# Tuning an antibody Fv against YtxJ

The target was the bacillithiol system protein YtxJ from Cytophagales, or possibly a single domain of it. The antibody Fv was modelled against a helix that mixes basic and hydrophobic side chains, together with a neighbouring strand and nearby loops. Nothing here was made or assayed, so every structure and every effect on binding is a computed prediction.

Target sequence: MSYPLNWKSLDTIEEFDRLVETSRDKPALIFKHRPSSPESTHALQTLEADWSISPENLDLYMVDVMKDKDVAEAVTDMAGVINEYPQVLLFADGVTMYDESREMISVKKIKLALKIINRTFKWMETRV

Starting Fv: VH: QVQLVQSGAEVKKPGSSVKVSCKASGGIFSHDIIHWVRQAPGQGLEWMGEIVPRFDITDYNQRFKGRVTITADESTSTAYMELSSLRSEDTAVYYCARSDYYGEDDYLDIWGQGTLVTVSS VL: DIVMTQTPLSLSVTPGQPASISCRSSQSPLPKLGLVNLHWYLQKPGQSPQLLIYEEKKRASGVPDRFSGSGSGTDFTLKISRVEAEDVGVYYCMQLELFPFTFGQGTKLEIK

Folding the sequences together gives this model.
Amino acid sequence: MSYPLNWKSLDTIEEFDRLVETSRDKPALIFKHRPSSPESTHALQTLEADWSISPENLDLYMVDVMKDKDVAEAVTDMAGVINEYPQVLLFADGVTMYDESREMISVKKIKLALKIINRTFKWMETRV
Amino acid sequence: QVQLVQSGAEVKKPGSSVKVSCKASGGIFSHDIIHWVRQAPGQGLEWMGEIVPRFDITDYNQRFKGRVTITADESTSTAYMELSSLRSEDTAVYYCARSDYYGEDDYLDIWGQGTLVTVSS
Amino acid sequence: DIVMTQTPLSLSVTPGQPASISCRSSQSPLPKLGLVNLHWYLQKPGQSPQLLIYEEKKRASGVPDRFSGSGSGTDFTLKISRVEAEDVGVYYCMQLELFPFTFGQGTKLEIK
């Protein structure tokens, strides 16, 4: 199944802080993108071409790592991971639950991580 | 070659605790999910719980919640399972097993050799 | 809890003959994200369990092609087309979708 992708820009630290808080109700994915990088663009294109996750299951955010370096650093500092691009991170329940970089990024891996996140937190379907 | 090596057999008295270790080698420990599974004599397999060391997230079978504690030490690539308030029915072989959190498939592909814990007066 | 029910619990087979083991789940482990989480393990005498079949149908590395898996809804089957002496042990199905993860009771395969 194919779903349209609606990336939200993550431009400020305050937006990142809100993302972390809203992740307590629904998982969020951050794609750290360097638009001038062929590697980063190829990874994004592959991700979008293979995408099969309903927007009901995951919120999507994008960070331009050249434009918003402070946000990109804040994301990886909180996650305790090496700052890379392209890089994806999954946040759930206010914590980082997954990261992957470069050619290793794939929809299947994101789906597995999301499956584990969903069974770990049991959102209780209390979210409306 | 990922390998899981467990601590040796133990004999325990009822009411005490046991802590079994599971040392991983040959892989990237922070990429693992470490599960604990037990098998009472002549019985089947029973999942006890898991830990994701990279994110320090644990989940327990409700049957053991309150008596089982799973921890991990990334510096030594070792996971631990502690079972408290031991009873004779806790006599079993305890296995650790791992799955790859960064893989594409969700299964227990590598198992430790098992640790016999005998609870007797 | 999802209950996994295996039949038969014991199976005695002449070498070279086929064997079939059934596993039924008490509720469909329907993956929200399309990932199938039904697996089969073999525990040979005196050994730890080892992965045999994953995601219902896929053979683990080193598993001979005489082993195959299938499934539909809540019903899953492991087949051995020609049983060999090295196949003795206890076979378990496992669901790894919802906590707590659960195994079937096991099916002991013996050689006549």

Residues are numbered sequentially along each chain, without an antibody numbering scheme. Each mutant was built on, and compared with, the best design up to that point, which I call the template.

## 1. Heavy-chain Arg54Tyr/Asp59Leu

In CDR-H2, Arg54 formed a salt bridge with target Asp99, while Asp59 only grazed target Thr120. Honestly, this mutant looked like a long step backward in predicted binding. It had no reliable docked position. Losing the salt bridge is a plausible cause, but the two changes were not separated.

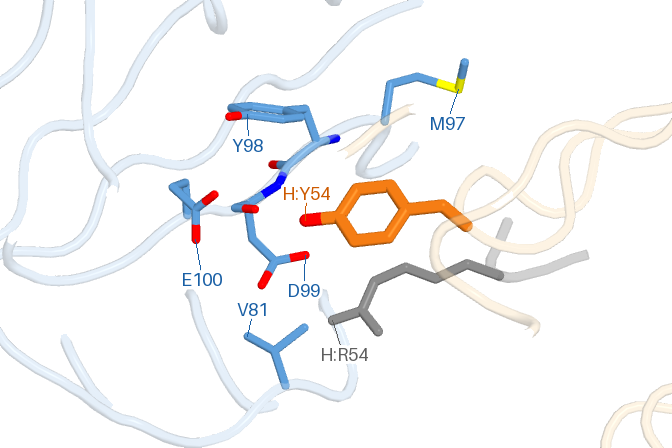
Heavy-chain Arg54Tyr, overlaid on the template's pose near target Met97, Tyr98 and Asp99, with the old side chain gray, the new one orange and target residues blue. Here and below, any dashes link polar atoms that lie close in one sampled model; the text counts only contacts that most of the models share.

## 2. Heavy-chain Glu50Trp/light-chain Phe99Asn

Both residues met target Arg119, Glu50 of CDR-H2 through a salt bridge and Phe99 of CDR-L3 through packing. With these changes introduced, binding was predicted to stay about the same, and the template was kept. The tryptophan lay against target Ile116 and Arg119, the asparagine brushed target Lys122, and heavy-chain Glu104 gained a backbone hydrogen bond to target Lys108. The new contacts may have offset the lost ones.

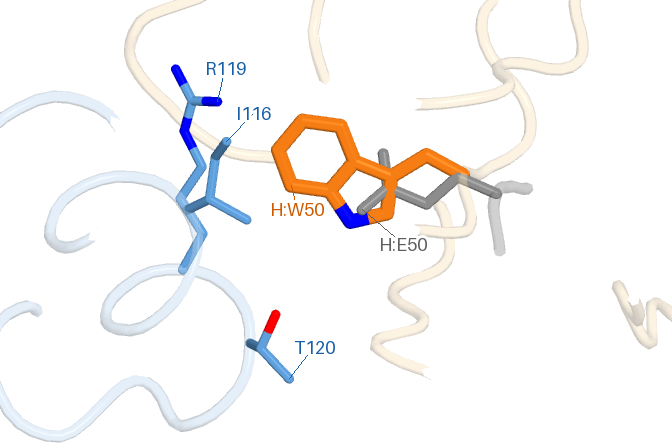
Heavy-chain Glu50Trp beside target Ile116, Arg119 and Thr120.

## 3. Heavy-chain Arg54Tyr/Phe55Ile

These CDR-H2 neighbours faced the strand, Arg54 pairing with target Asp99 and Phe55 resting on target Thr96 and Met97. Against the target, the changes made for a far worse predicted binder, one that could not be placed with confidence. Arg54Tyr was shared with mutant 1, which casts suspicion on it, though it was never tried alone.

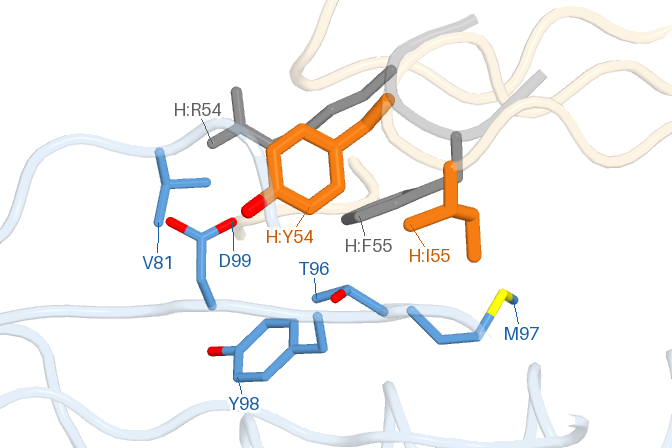
Heavy-chain Arg54Tyr/Phe55Ile, overlaid on the template's pose near target Thr96, Met97 and Asp99.

## 4. Heavy-chain Asp106Asn

Asp106 of CDR-H3 sat against target Leu112 and Lys115 and formed salt bridges with target Lys115 and Arg119. Think of Asp106Asn as a severe downgrade to predicted binding. No dependable complex emerged. Asparagine keeps the shape but drops the charge, so it probably gave up the salt bridges with nothing in exchange.

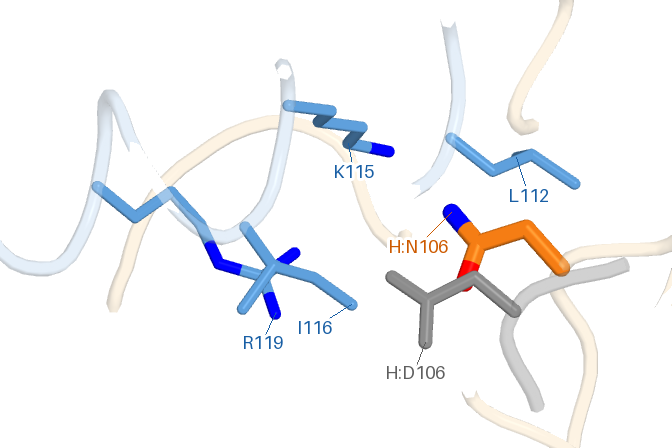
Heavy-chain Asp106Asn among target Leu112, Lys115, Ile116 and Arg119.

## 5. Heavy-chain Asp106Tyr

The same aspartate, partner to target Lys115 and Arg119, became a tyrosine. Once this change was made, the binder was expected to grip about as tightly as the template, which stayed in place. The tyrosine packed against target Leu112 and hydrogen-bonded to target Arg119. Meanwhile target Lys115 lost its hydrogen bond with light-chain Asn37 and paired with light-chain Glu97. Apparently the charge at this position could be spared if other contacts replaced it.

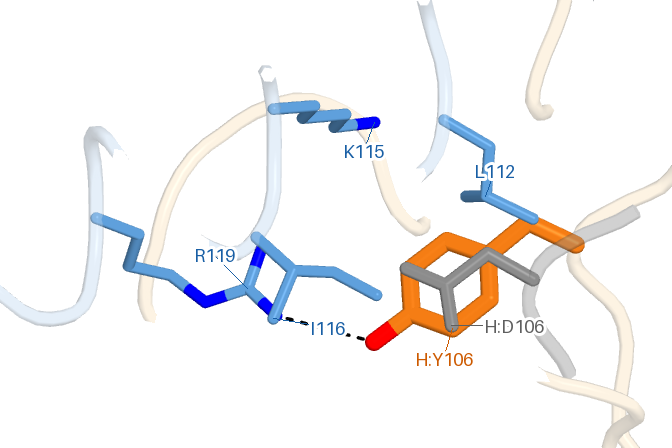
Heavy-chain Asp106Tyr among target Leu112, Lys115, Ile116 and Arg119.

## 6. Heavy-chain Tyr102His

Tyr102 of CDR-H3 leaned on target Tyr98 and hydrogen-bonded to target Asp99. Frankly, the histidine mutant looked like a step backward in computed binding. It still touched target Tyr98 but lost the hydrogen bond, probably for lack of reach. Target Met97 also lost its packing with heavy-chain Ile57 and its backbone hydrogen bond with heavy-chain Tyr101. A new salt bridge from heavy-chain Asp59 to target Lys122 evidently did not cover the losses.

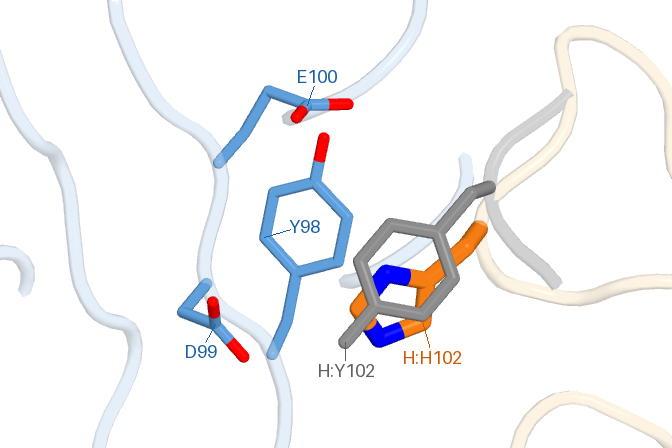
Heavy-chain Tyr102His beside target Tyr98, Asp99 and Glu100.

## 7. Heavy-chain Asp106Trp

Here tryptophan replaced the aspartate that bridged target Lys115 and Arg119. With it introduced, binding was predicted to weaken sharply, and the docking became uncertain. Since tyrosine was tolerated, lost charge cannot be the whole story. The indole may have been too bulky, or unable to reproduce tyrosine's hydrogen bond.

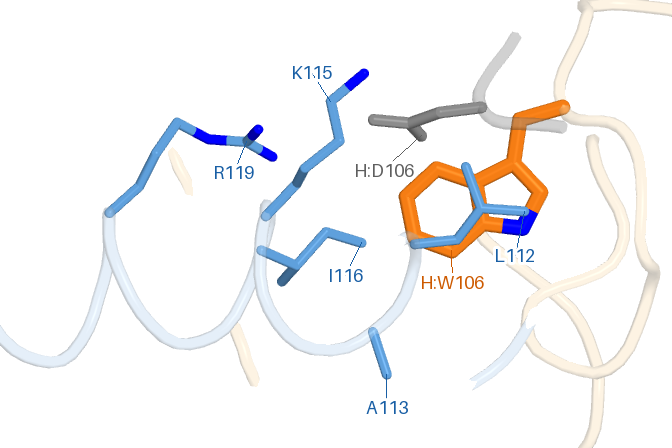
Heavy-chain Asp106Trp among target Leu112, Ala113, Lys115, Ile116 and Arg119.

## 8. Heavy-chain Glu50Trp/light-chain Leu35Lys

Heavy-chain Glu50 paired with target Arg119, and Leu35 of CDR-L1 lay along target Lys111 and Lys115. This combination made for a much poorer predicted binder, with no trustworthy placement. The tryptophan had been tolerated in mutant 2, albeit with a different partner, so I suspect repulsion between the new lysine and the target's lysines.

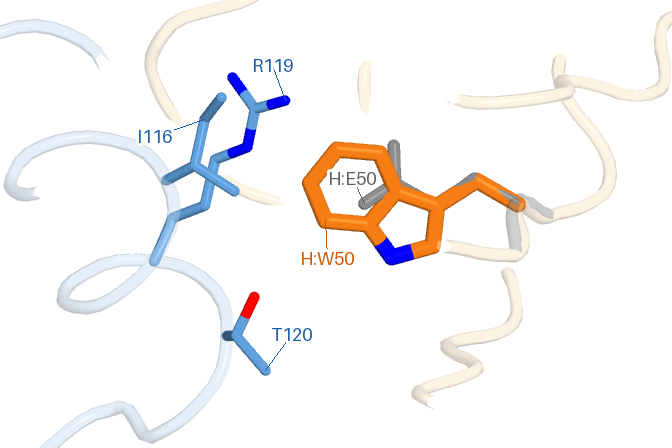
Heavy-chain Glu50Trp, overlaid on the template's pose near target Ile116, Arg119 and Thr120.

## 9. Light-chain Glu55Arg/Leu96Trp

Glu55 of CDR-L2 just reached target Lys108, while Leu96 of CDR-L3 hydrogen-bonded through its backbone to target Lys115 and Arg119. Think of this pair as a major downgrade to modelled binding. There was no credible complex to inspect. Either a positive charge near the basic helix or a large ring disturbing those backbone bonds could have been responsible.

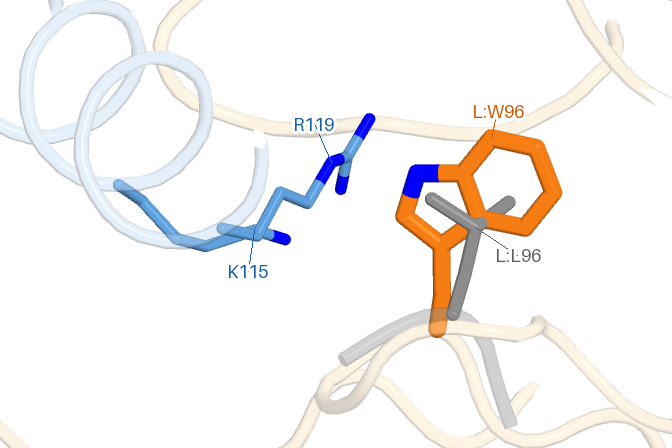
Light-chain Leu96Trp, overlaid on the template's pose near target Lys115 and Arg119.

## 10. Light-chain Lys32Ile

Lys32 of CDR-L1 made only glancing contact with target Asn57. Once it became isoleucine, the binder was predicted to grip more tightly, and this mutant became the template. The isoleucine settled against target Lys115 and Met124, although light-chain Leu33 stopped packing against that lysine. The gain probably came from new nonpolar contact, from removing a positive charge near a basic surface, or from both.

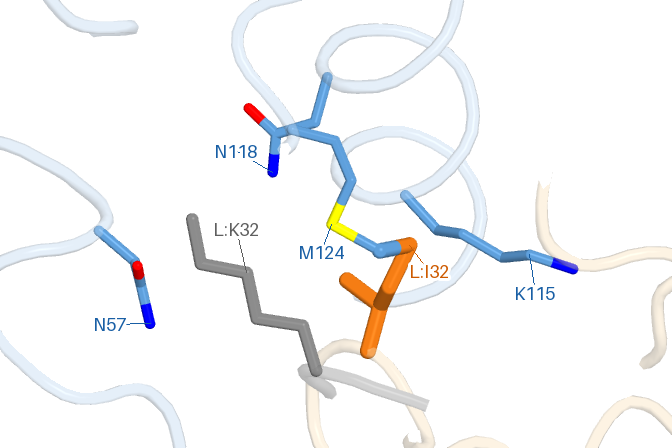
Light-chain Lys32Ile with target Asn57, Lys115, Asn118 and Met124.

## 11. Heavy-chain Ile33Leu/light-chain Pro31Asp

Ile33 of CDR-H1 rested on target Ile116, whereas Pro31 of CDR-L1 had no consistent target contact. Honestly, this mutant looked like an improvement in predicted binding, and both changes entered the template.

The leucine kept the same partner, and the aspartate lightly touched target Lys115. That lysine gained packing from heavy-chain Asp106 and light-chain Leu33 but lost it from light-chain Ile32. Heavy-chain Phe55 reached target Tyr98, and light-chain Leu35 let go of target Lys111. An acid should suit this basic neighbourhood, but neither change can take the credit alone.

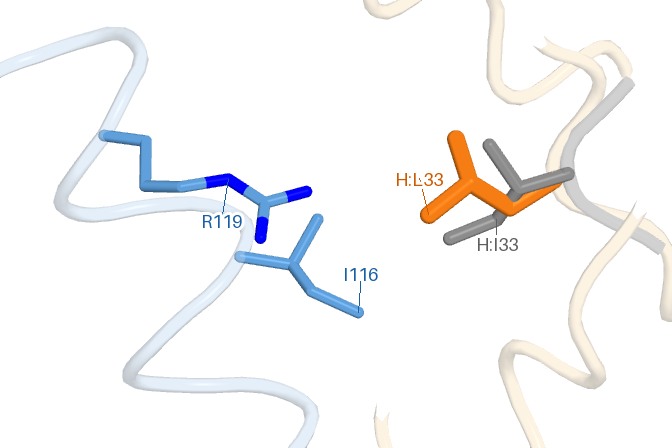
Heavy-chain Ile33Leu beside target Ile116 and Arg119.

## 12. Light-chain Phe99Leu

Phe99 of CDR-L3 lay against target Arg119. With leucine introduced, predicted binding stayed about the same, and the change was not kept. Leucine covered the same arginine, suggesting that this contact did not need an aromatic ring.

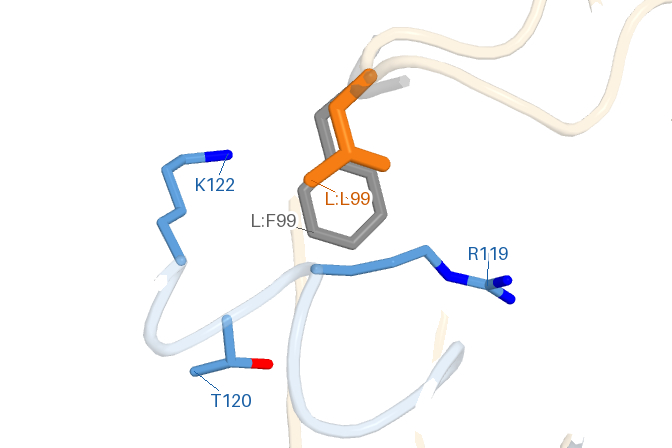
Light-chain Phe99Leu near target Arg119, Thr120 and Lys122.

## 13. Light-chain Asp31Ser

The template's new aspartate in CDR-L1 only skimmed target Lys115. Against the target, serine made for a worse predicted binder. It held no lasting contact of its own. The carboxylate had probably contributed through electrostatic attraction, which does not require close packing.

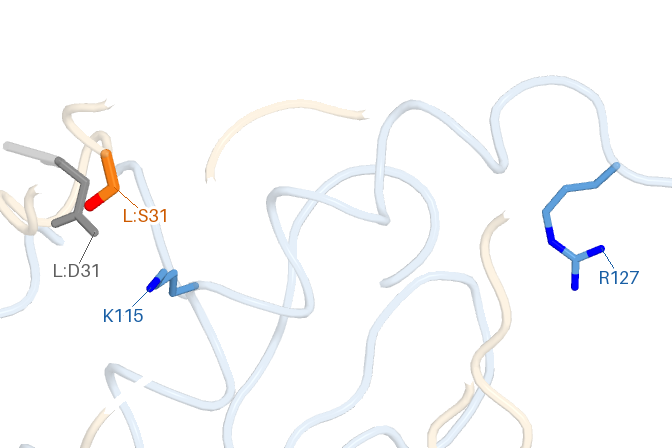
Light-chain Asp31Ser near target Lys115 and Arg127.

## 14. Heavy-chain Tyr102Phe/light-chain Glu97Asp

Heavy-chain Tyr102 touched target Tyr98 and hydrogen-bonded to target Asp99, while Glu97 of CDR-L3 sat at the fringe of target Lys115, Arg119 and Arg127. Think of the pair as a downgrade to expected binding. Phenylalanine kept the packing but lost the hydrogen bond, and the light-chain aspartate formed a salt bridge with target Arg127. Taken with mutant 6, this points to the missing hydroxyl, though the light-chain change may have contributed.

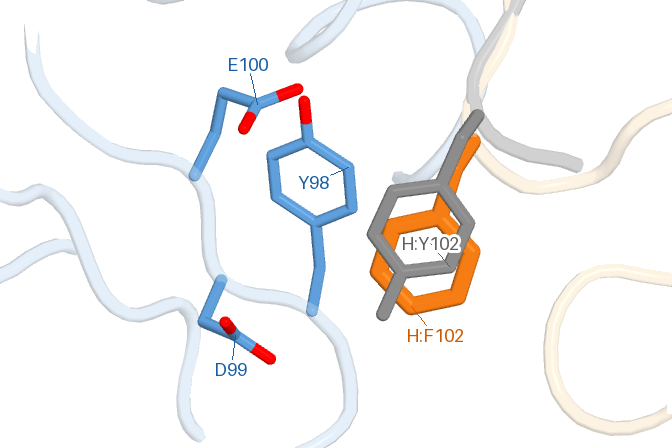
Heavy-chain Tyr102Phe beside target Tyr98, Asp99 and Glu100.

## 15. Light-chain Asn37Tyr

Asn37 of CDR-L1 hydrogen-bonded to target Lys115. Once it became tyrosine, the modelled grip was far looser than the template's. The ring packed against the lysine without that bond, and heavy-chain Asp106 lost its packing there, although heavy-chain Glu104 gained a hydrogen bond to target Ser106. Mutant 5 had lost the Asn37 bond at no evident cost, so crowding, or the lack of a replacement polar partner, seems the likelier explanation.

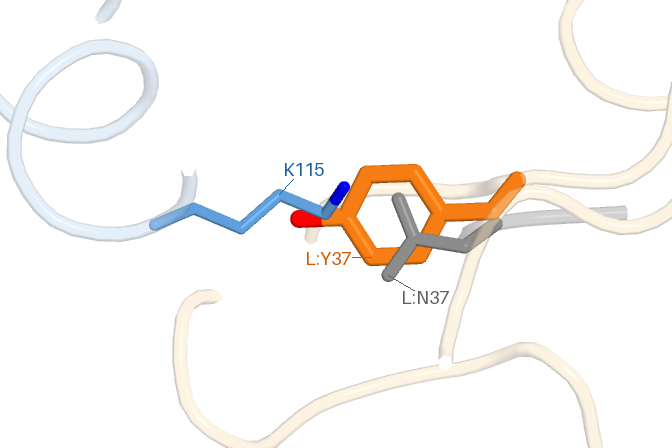
Light-chain Asn37Tyr beside target Lys115.

## 16. Heavy-chain Gly103Arg/Glu104Gly

In CDR-H3, Gly103 brushed target Lys109 and Leu112, and Glu104 lay against target Lys108 and Lys109. Frankly, this mutant looked like a large step backward in predicted binding. Both new residues made only marginal contact. Heavy-chain Phe55 left target Tyr98 and heavy-chain Asp59 lost its hold on target Thr120, while heavy-chain Ile57 and light-chain Leu35 picked up target Phe121 and Leu112, respectively. A more positive loop facing lysines was probably unfavourable, and moving the glycine may also have reshaped it.

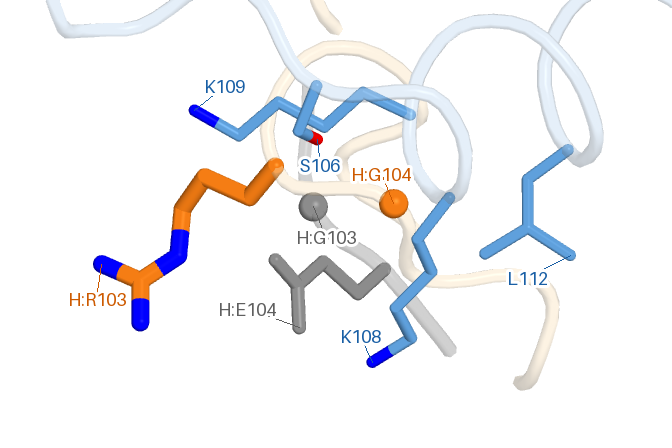
Heavy-chain Gly103Arg/Glu104Gly near target Ser106, Lys108, Lys109 and Leu112.

## 17. Light-chain Leu35Phe

In this template, Leu35 of CDR-L1 no longer held a steady target contact. With phenylalanine introduced, binding was predicted to improve, and the change was kept. The ring lay across target Lys111, Leu112 and Lys115. Nearby, light-chain Leu30 met target Val128, light-chain Asp31 met target Thr126, and light-chain Ile32 formed a backbone-to-backbone hydrogen bond with that threonine. The larger side chain probably filled a gap and helped seat the loop against the target's C-terminal tail.

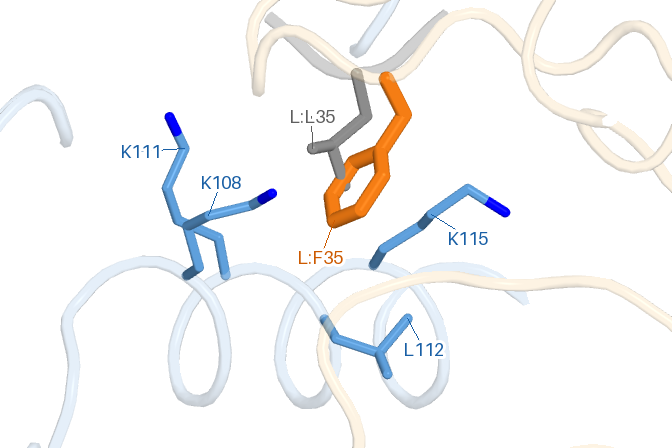
Light-chain Leu35Phe among target Lys108, Lys111, Leu112 and Lys115.

## The final design

Mutant 17 was the best overall, with far better predicted binding than the starting Fv. It carried heavy-chain Ile33Leu and light-chain Pro31Asp/Lys32Ile/Leu35Phe, and its interface was modelled with confidence.

Final Fv: VH: QVQLVQSGAEVKKPGSSVKVSCKASGGIFSHDLIHWVRQAPGQGLEWMGEIVPRFDITDYNQRFKGRVTITADESTSTAYMELSSLRSEDTAVYYCARSDYYGEDDYLDIWGQGTLVTVSS VL: DIVMTQTPLSLSVTPGQPASISCRSSQSPLDILGFVNLHWYLQKPGQSPQLLIYEEKKRASGVPDRFSGSGSGTDFTLKISRVEAEDVGVYYCMQLELFPFTFGQGTKLEIK

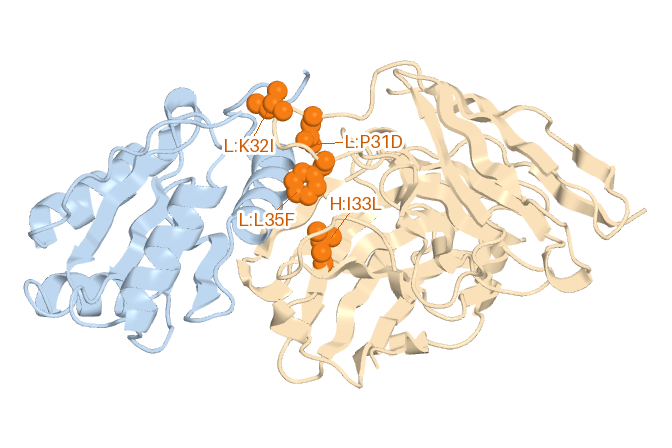
The final complex, with the target pale blue, the binder pale orange and the side chains that differ from the start as orange spheres.

## What this target wants from a binder

Along the target helix, from Lys108 to Arg119, the predictions favoured acidic and polar partners set among nonpolar packing. Heavy-chain Glu50 and Asp106 supplied salt bridges, heavy-chain Glu104 lay against the lysines, and light-chain Asn37 and the backbone of light-chain Leu96 hydrogen-bonded to target Lys115. Heavy-chain Leu33 and Tyr101 covered target Ile116, and either phenylalanine or leucine served at light-chain position 99.

At the strand, they favoured keeping heavy-chain Arg54 and Tyr102 as partners for target Asp99, with heavy-chain Phe55 packed alongside. In CDR-L1 they favoured an acid at position 31, a hydrophobic side chain at 32 and phenylalanine over leucine at 35.

The predictions argued against adding positive charge opposite the helix, although that evidence came from paired changes. They also disfavoured a bulky ring at light-chain position 37 and the loss of the hydroxyl at heavy-chain position 102. At heavy-chain position 106, asparagine and tryptophan fared badly, and only tyrosine, which brought contacts of its own, matched the aspartate.